# Editing a nanobody against a pentatricopeptide repeat protein

The starting design is a nanobody modeled against a pentatricopeptide repeat-containing protein from Pentapetalae, possibly just one domain of it. All structures and effects on binding described here are computed, and none has been tested by experiment.

Target sequence: MNEDGVCVPSNHTYNILLGMFMKLGRMEIVKEIWNDIKGPDLDSYTLLIHGLCEKQKWKEACQFFDEMIERGLLPQNVTFETLYKGLIQSDKLRTWRRLKKKLDEESITFGSEFQNYNLKPYRR

Starting nanobody: QVKLQESGGGLVQPGGSLRLSCASSVPKDSIRYMGWYRQAPGKQRELVAGIVIYSGTGYADSVKGRFTISRDDAKNTVFLQMNSLTTEDTAVYYCNARARYSGTLLEYWGQGTQVTVSS

This is the structural model for those sequences.
Amino acid sequence: MNEDGVCVPSNHTYNILLGMFMKLGRMEIVKEIWNDIKGPDLDSYTLLIHGLCEKQKWKEACQFFDEMIERGLLPQNVTFETLYKGLIQSDKLRTWRRLKKKLDEESITFGSEFQNYNLKPYRR
Amino acid sequence: QVKLQESGGGLVQPGGSLRLSCASSVPKDSIRYMGWYRQAPGKQRELVAGIVIYSGTGYADSVKGRFTISRDDAKNTVFLQMNSLTTEDTAVYYCNARARYSGTLLEYWGQGTQVTVSS
Repeated sequence: MNEDGVCVPSNHTYNILLGMFMKLGRMEIVKEIWNDIKGPDLDSYTLLIHGLCEKQKWKEACQFFDEMIERGLLPQNVTFETLYKGLIQSDKLRTWRRLKKKLDEESITFGSEFQNYNLKPYRR
Repeated sequence: QVKLQESGGGLVQPGGSLRLSCASSVPKDSIRYMGWYRQAPGKQRELVAGIVIYSGTGYADSVKGRFTISRDDAKNTVFLQMNSLTTEDTAVYYCNARARYSGTLLEYWGQGTQVTVSS
């Protein structure tokens, strides 16, 4: 930022706004903010995915989870656990199988708790 | 070359009120976001209230219900009404705007206005 107060925006400001409007449930505003971010980071994706999970929009949450991984950002264990628990509790077995296949293809594991999830196949 | 100018800061007793103003010379049709940030001594700058132009407003949890952000489009000015102030609200308050130029957003900061809440 120069003396005129002009600078290139950082993701920090966008991430704060994103989180604020996610809490308000203003998803149209969230989409406007997301479209203005050039190169969302780990915090950006984490905020969006967890907010989508709170709204039970599991397919969208998984799509951004996949996008995060494809962009080389490693999700935190808590994000995976939130998705996993939500998909199982909501009986979204097809969506869960697709996520599991993606993780296997990328050779991604999440802590010791991931081994427990691997030992618990889809629920009937 | 200052694009945002804050005013309205000062010394106030706990429980009091202040109204901050931010005059903008950024072309109003280019502005997408406006907001108020604050920075207390030794702390990181934090968002207090924000406007997504023509879409909505949002507030930090610490000020929700006490502060109101508003905008006068005709005068290209944004306001922060601050009620029920406490010593925890003591900080330098900064006006912020983001405006679109040629497909990219540029961020503008004011110089800040001091708000001091003390007995």

Residues are numbered sequentially along each chain, without an antibody numbering scheme.

The nanobody lies across a largely hydrophobic helical surface. Its Tyr33, in CDR1, packs against the target's Tyr14, Leu17, Ile33 and Asp36, while framework Leu47 covers the target's Ile16, Leu17 and Met20. Salt bridges link the nanobody's Arg32 and Arg100 to the target's Asp36, and its Asp61 to the target's Lys23. CDR3 and the framework after it follow the target's N-terminal stretch.

Each variant makes one edit to the template, the best design so far, and is compared with it.

## Tryptophan in place of Gly58

Gly58, in the nanobody's CDR2, only grazes the target's Met20, Phe21 and Leu24. With tryptophan here, the variant ranks lower than the template. No reliable binding arrangement emerges, perhaps because the large ring has no room.

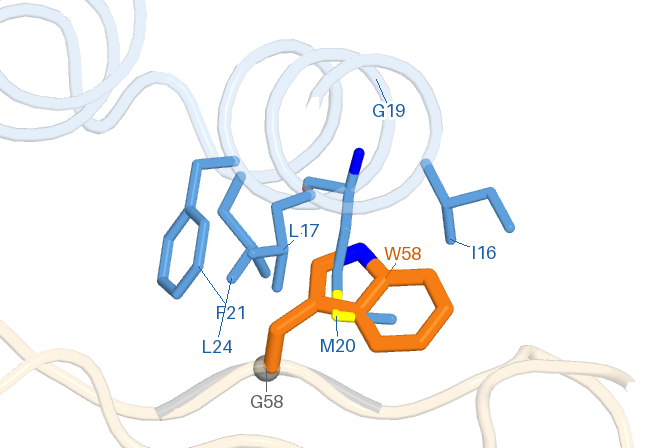
Tryptophan in place of Gly58, overlaid on the template's pose near Met20, Phe21 and Leu24, with the old residue gray, the new one orange and target residues blue. Each close-up shows one of several predicted models, with close polar atoms joined by dashes; the text goes by what most predictions agree on, which may be fewer bonds.

## Glutamine in place of Gly58

Glutamine puts a slimmer, polar side chain beside the same hydrophobic target residues. This variant also scores below the template and cannot be placed with confidence. Trimming the bulk is apparently not enough.

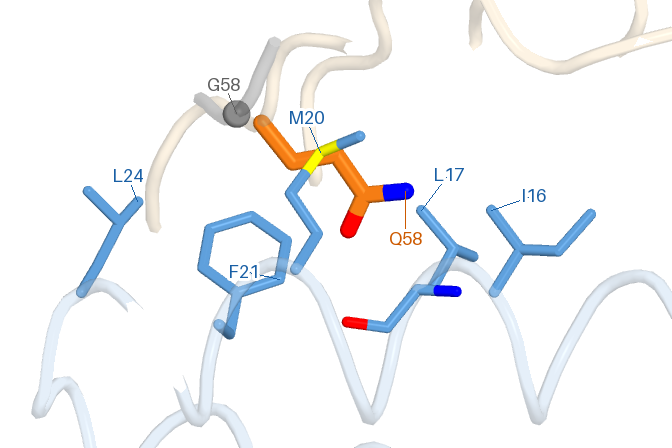
Glutamine in place of Gly58, overlaid on the template's pose near the target's Met20, Phe21 and Leu24.

## Proline in place of Leu105

Leu105, in CDR3, packs against the target's Tyr14 and Asp36. The proline variant ranks higher and becomes the template.

Pro105 rests on the target's Pro9 instead. Elsewhere, the nanobody's Arg32 gains a salt bridge to the target's Glu32, and Arg100 gains a hydrogen bond to the backbone of Asp36. Proline restricts the backbone and may hold CDR3 in a shape that suits this surface.

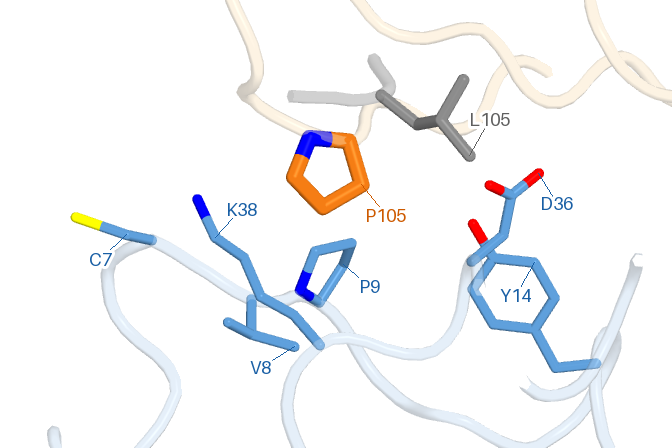
Proline in place of Leu105, with the target's Pro9, Tyr14 and Asp36.

## Glutamine in place of Glu107

In the current template, Glu107 of CDR3 hydrogen-bonds to the target's Thr13. Glutamine keeps its length but removes its charge, and the variant ranks far lower. Its position on the target is uncertain. A carboxylate may be a better partner than an amide for the threonine hydroxyl.

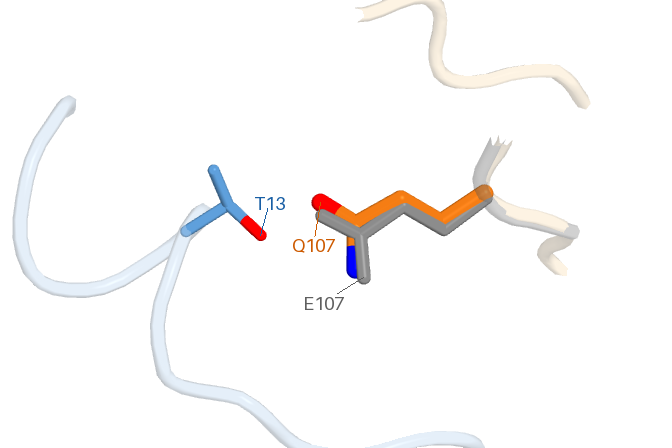
Glutamine in place of Glu107, overlaid on the template's pose beside the target's Thr13.

## Tyrosine in place of Leu106

Leu106, also in CDR3, has no consistent contact with the target. Tyrosine scores above the template and is carried forward alongside Pro105.

The new ring only brushes the target's Pro9, and the nanobody's Arg98 stops packing against Thr13. These contacts do not explain the gain, which may come from the shape of the loop.

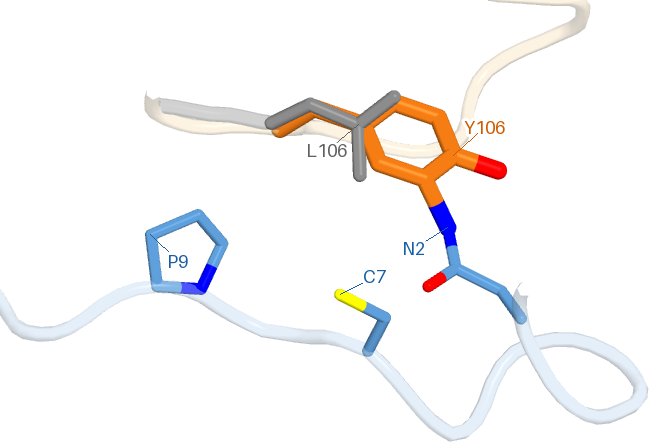
Tyrosine in place of Leu106, with the target's Asn2, Cys7 and Pro9.

## Arginine in place of Ser55

Ser55, in CDR2, packs against the target's Ile29, hydrogen-bonds to Glu32 and makes a backbone hydrogen bond to Arg26. With arginine, the variant scores far below the template.

Arg55 keeps the backbone bond and the Ile29 packing, and it lies against Glu32 in a salt bridge. The contacts look favorable and leave the drop unexplained: a new salt bridge need not improve predicted binding.

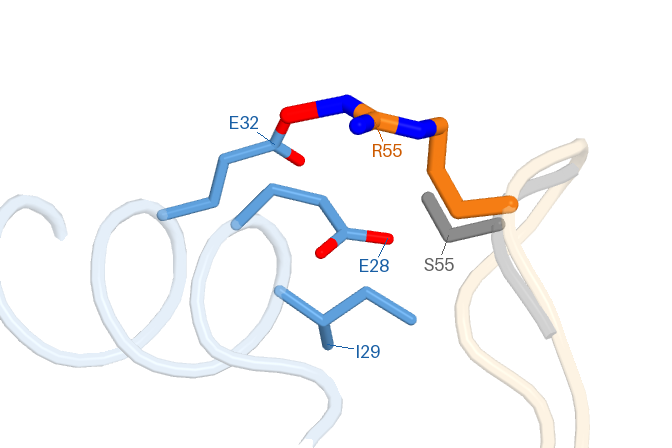
Arginine in place of Ser55, with the target's Glu28, Ile29 and Glu32.

## Methionine in place of Gly58

Methionine offers a flexible, nonpolar side chain where the nanobody's glycine skims the target's Met20, Phe21 and Leu24. The variant ranks far lower, with no dependable placement. Matching the patch's chemistry does not help, which suggests a limit on space or backbone shape.

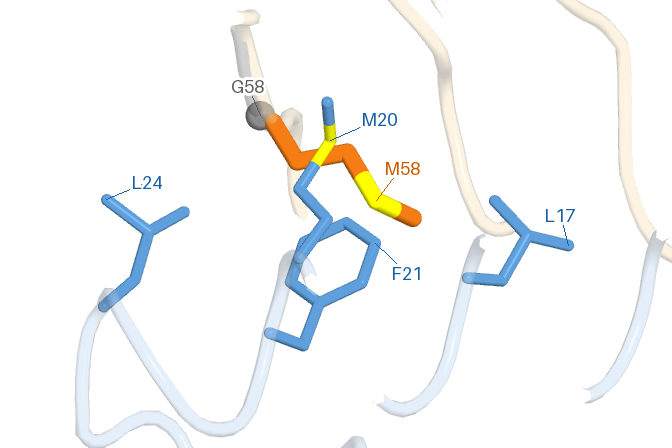
Methionine in place of Gly58, overlaid on the template's pose near the target's Leu17, Met20, Phe21 and Leu24.

## Methionine in place of Gly103

Gly103, in CDR3, lightly touches the target's Lys38. The methionine variant scores below the template.

Met103 finds no lasting partner. The nanobody's Arg100 also loses its salt bridge and hydrogen bond to the target's Asp36, and no longer sits near Lys38. Glycine may permit a turn that keeps this arginine in position.

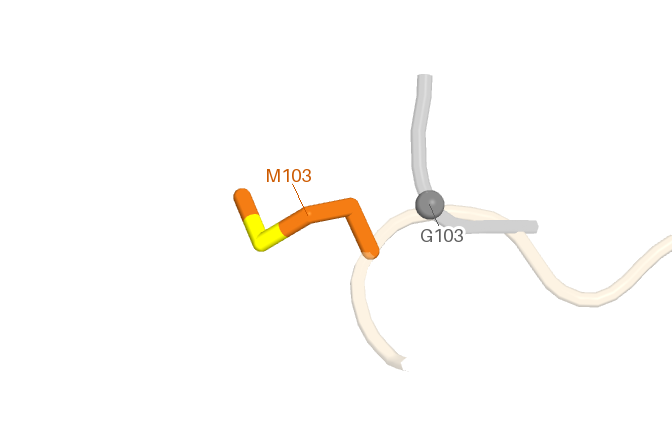
Methionine in place of Gly103, with no target residue close enough to be drawn.

## Threonine in place of Glu107

Threonine brings a short, neutral side chain to the nanobody position that hydrogen-bonds to the target's Thr13. It ranks far lower than the template, and the model settles on no convincing pose. Since glutamine fares similarly, the negative charge probably matters, perhaps together with glutamate's reach.

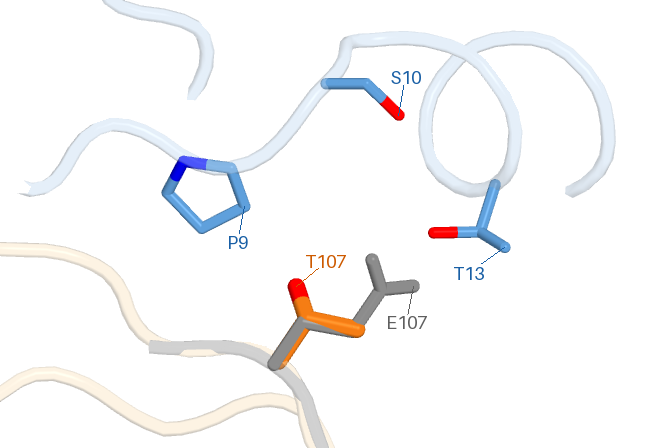
Threonine in place of Glu107, overlaid on the template's pose near the target's Pro9, Ser10 and Thr13.

## Isoleucine in place of Pro105

The nanobody's Pro105 sits against the target's Pro9. Changing it to isoleucine gives a variant that scores far below the template and has no trustworthy orientation. Both leucine and isoleucine trail proline here, so its backbone constraint seems more useful than hydrophobic bulk.

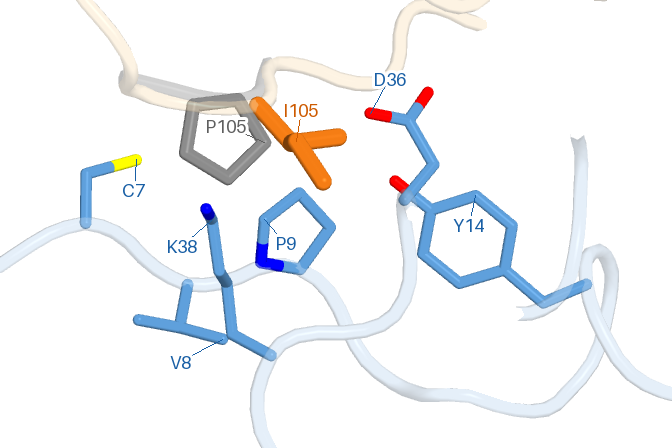
Isoleucine in place of Pro105, overlaid on the template's pose near the target's Pro9, Tyr14 and Asp36.

## Arginine in place of Val52

Val52, in CDR2, packs against the target's Phe21 and Ile29. The arginine variant ranks far lower. No confident complex is predicted, plausibly because a long, charged side chain is costly to bury among these nonpolar residues.

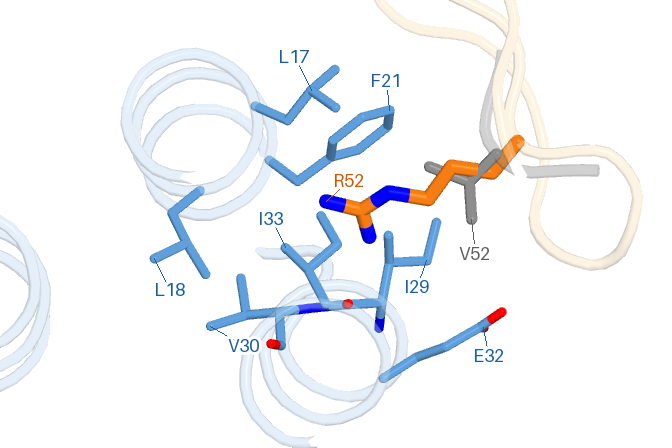
Arginine in place of Val52, overlaid on the template's pose near the target's Phe21, Ile29 and Ile33.

## Leucine in place of Arg98

Arg98, in CDR3, packs against the target's Tyr14 and hydrogen-bonds to Thr13 and the backbone of Ser10. Leucine ranks higher, joining Pro105 and Tyr106 in the template.

Leu98 gives up the hydrogen bonds and packs against both Thr13 and Tyr14. The nanobody's Gly103 gains a backbone hydrogen bond to the target's Lys38, while Trp109 loses its packing on Thr13. A compact hydrophobic residue may fill this spot without the cost of shielding a charge from water.

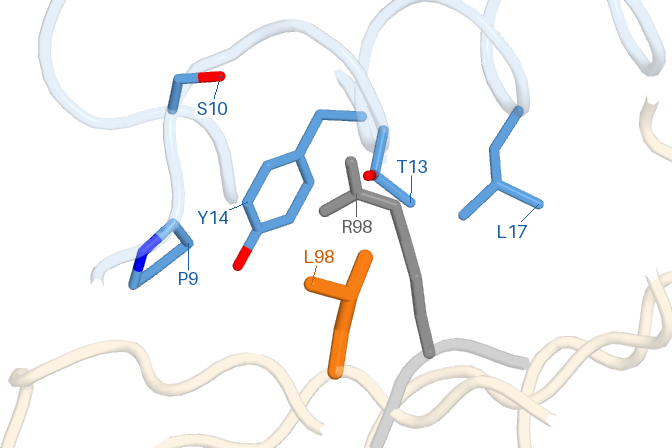
Leucine in place of Arg98, with the target's Ser10, Thr13 and Tyr14.

## Lysine in place of Arg100

Arg100, in CDR3, forms a salt bridge with the target's Asp36 and a hydrogen bond to its backbone, while lying near the like-charged Lys38. The lysine variant ranks about level with the template, so arginine stays.

Lys100 keeps the salt bridge. The bond to Asp36's backbone and the close approach to Lys38 disappear, as does Gly103's hydrogen bond. The shared positive charge seems to be the main contribution.

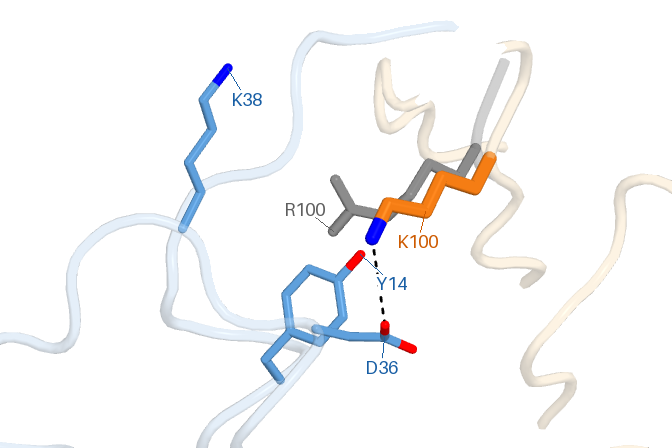
Lysine in place of Arg100, with the target's Tyr14, Asp36 and Lys38.

## Histidine in place of Asn96

Asn96, at the base of CDR3, makes only slight contact with the target's Thr13. Histidine scores about the same and is not kept. Both His96 and the nanobody's Trp109 now pack against Thr13, but the extra contact evidently adds little.

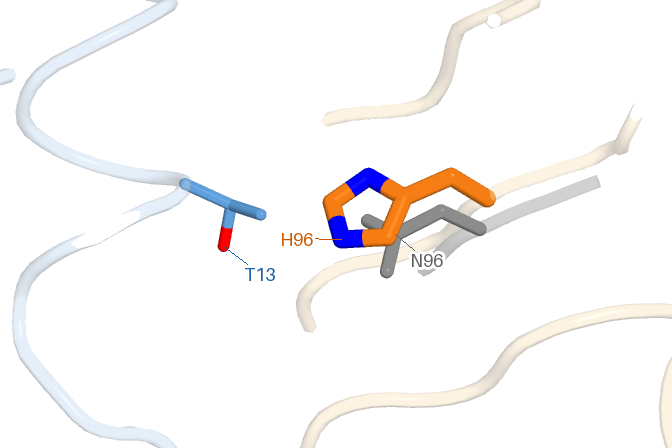
Histidine in place of Asn96, beside the target's Thr13.

## Leucine in place of Tyr59

Tyr59, in CDR2, grazes the target's Met20 and Leu24. Leucine leaves the ranking essentially unchanged, and the template keeps tyrosine. Leu59 touches the same residues just as lightly, suggesting that the aromatic ring contributes little here.

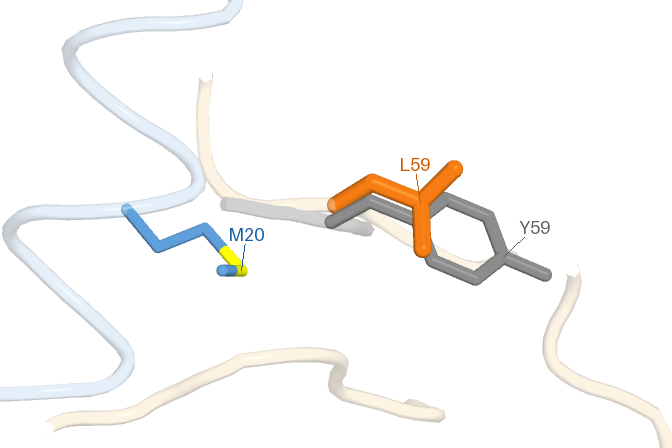
Leucine in place of Tyr59, beside the target's Met20.

## Lysine in place of Thr57

Thr57, in CDR2, skims the target's Phe21, Leu24 and Arg26. The lysine variant scores on a par with the template and is not adopted.

Lys57 keeps those light contacts, and the nanobody's Gln1 gains a backbone hydrogen bond to the target's Asp4. The new charge can probably stay exposed to water.

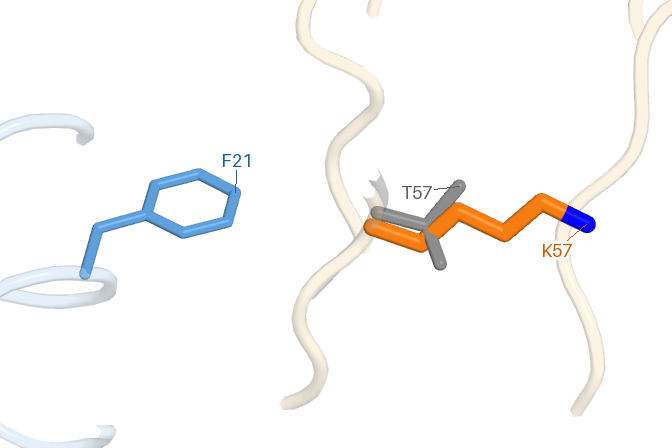
Lysine in place of Thr57, beside the target's Phe21.

## Leucine in place of Gly58

Leucine sets a branched hydrophobic side chain where the nanobody's glycine lightly meets the target's Met20, Phe21 and Leu24. The variant ranks far lower and yields no credible pose. Aromatic, polar and aliphatic replacements all trail glycine, consistent with a close approach that leaves little room for a side chain.

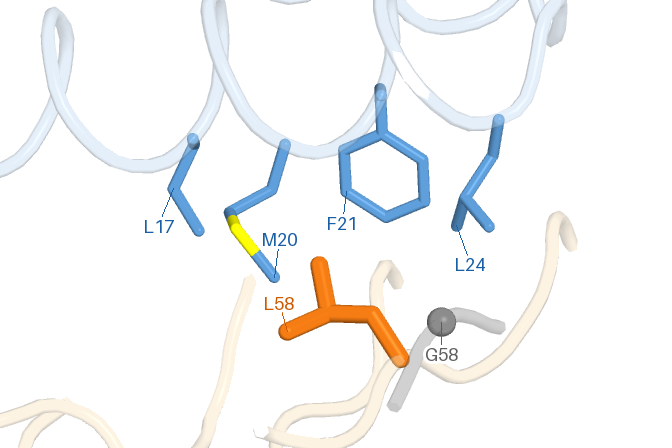
Leucine in place of Gly58, overlaid on the template's pose near the target's Leu17, Met20, Phe21 and Leu24.

## The resulting design

The best design carries leucine in place of Arg98, proline in place of Leu105 and tyrosine in place of Leu106, all in CDR3. It ranks far higher than the starting design, and its predicted interface is moderately confident.

Final nanobody: QVKLQESGGGLVQPGGSLRLSCASSVPKDSIRYMGWYRQAPGKQRELVAGIVIYSGTGYADSVKGRFTISRDDAKNTVFLQMNSLTTEDTAVYYCNALARYSGTPYEYWGQGTQVTVSS

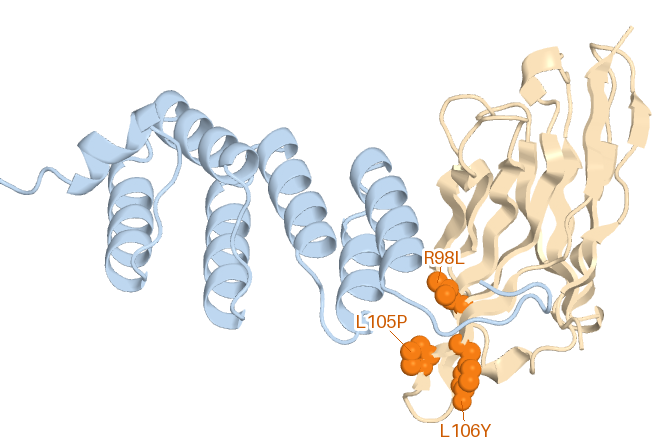
The final complex, with the target pale blue, the nanobody pale orange and the side chains that differ from the start as orange spheres.

## What this target wants

The predictions favor hydrophobic cover for the target's helices, supplied by the nanobody's Tyr33, Tyr37, Leu47, Val52 and Leu98, although only the last two positions were varied. Around this core, they favor arginine or lysine at nanobody position 100 for the target's Asp36, glutamate at 107 for Thr13, and Ser55 beside Ile29 and Glu32. The unedited Arg32 and Asp61 add salt bridges to the target's Asp36 and Lys23.

Backbone shape also appears to matter. The models prefer glycine at nanobody positions 58 and 103, proline at 105 and, for less clear reasons, tyrosine at 106. Positions 57, 59 and 96 tolerate the edits tried without benefit. The predictions argue against adding bulk at 58 or 103, placing arginine at 52 or 55, removing the charge at 107, or trading Pro105 for a larger aliphatic residue.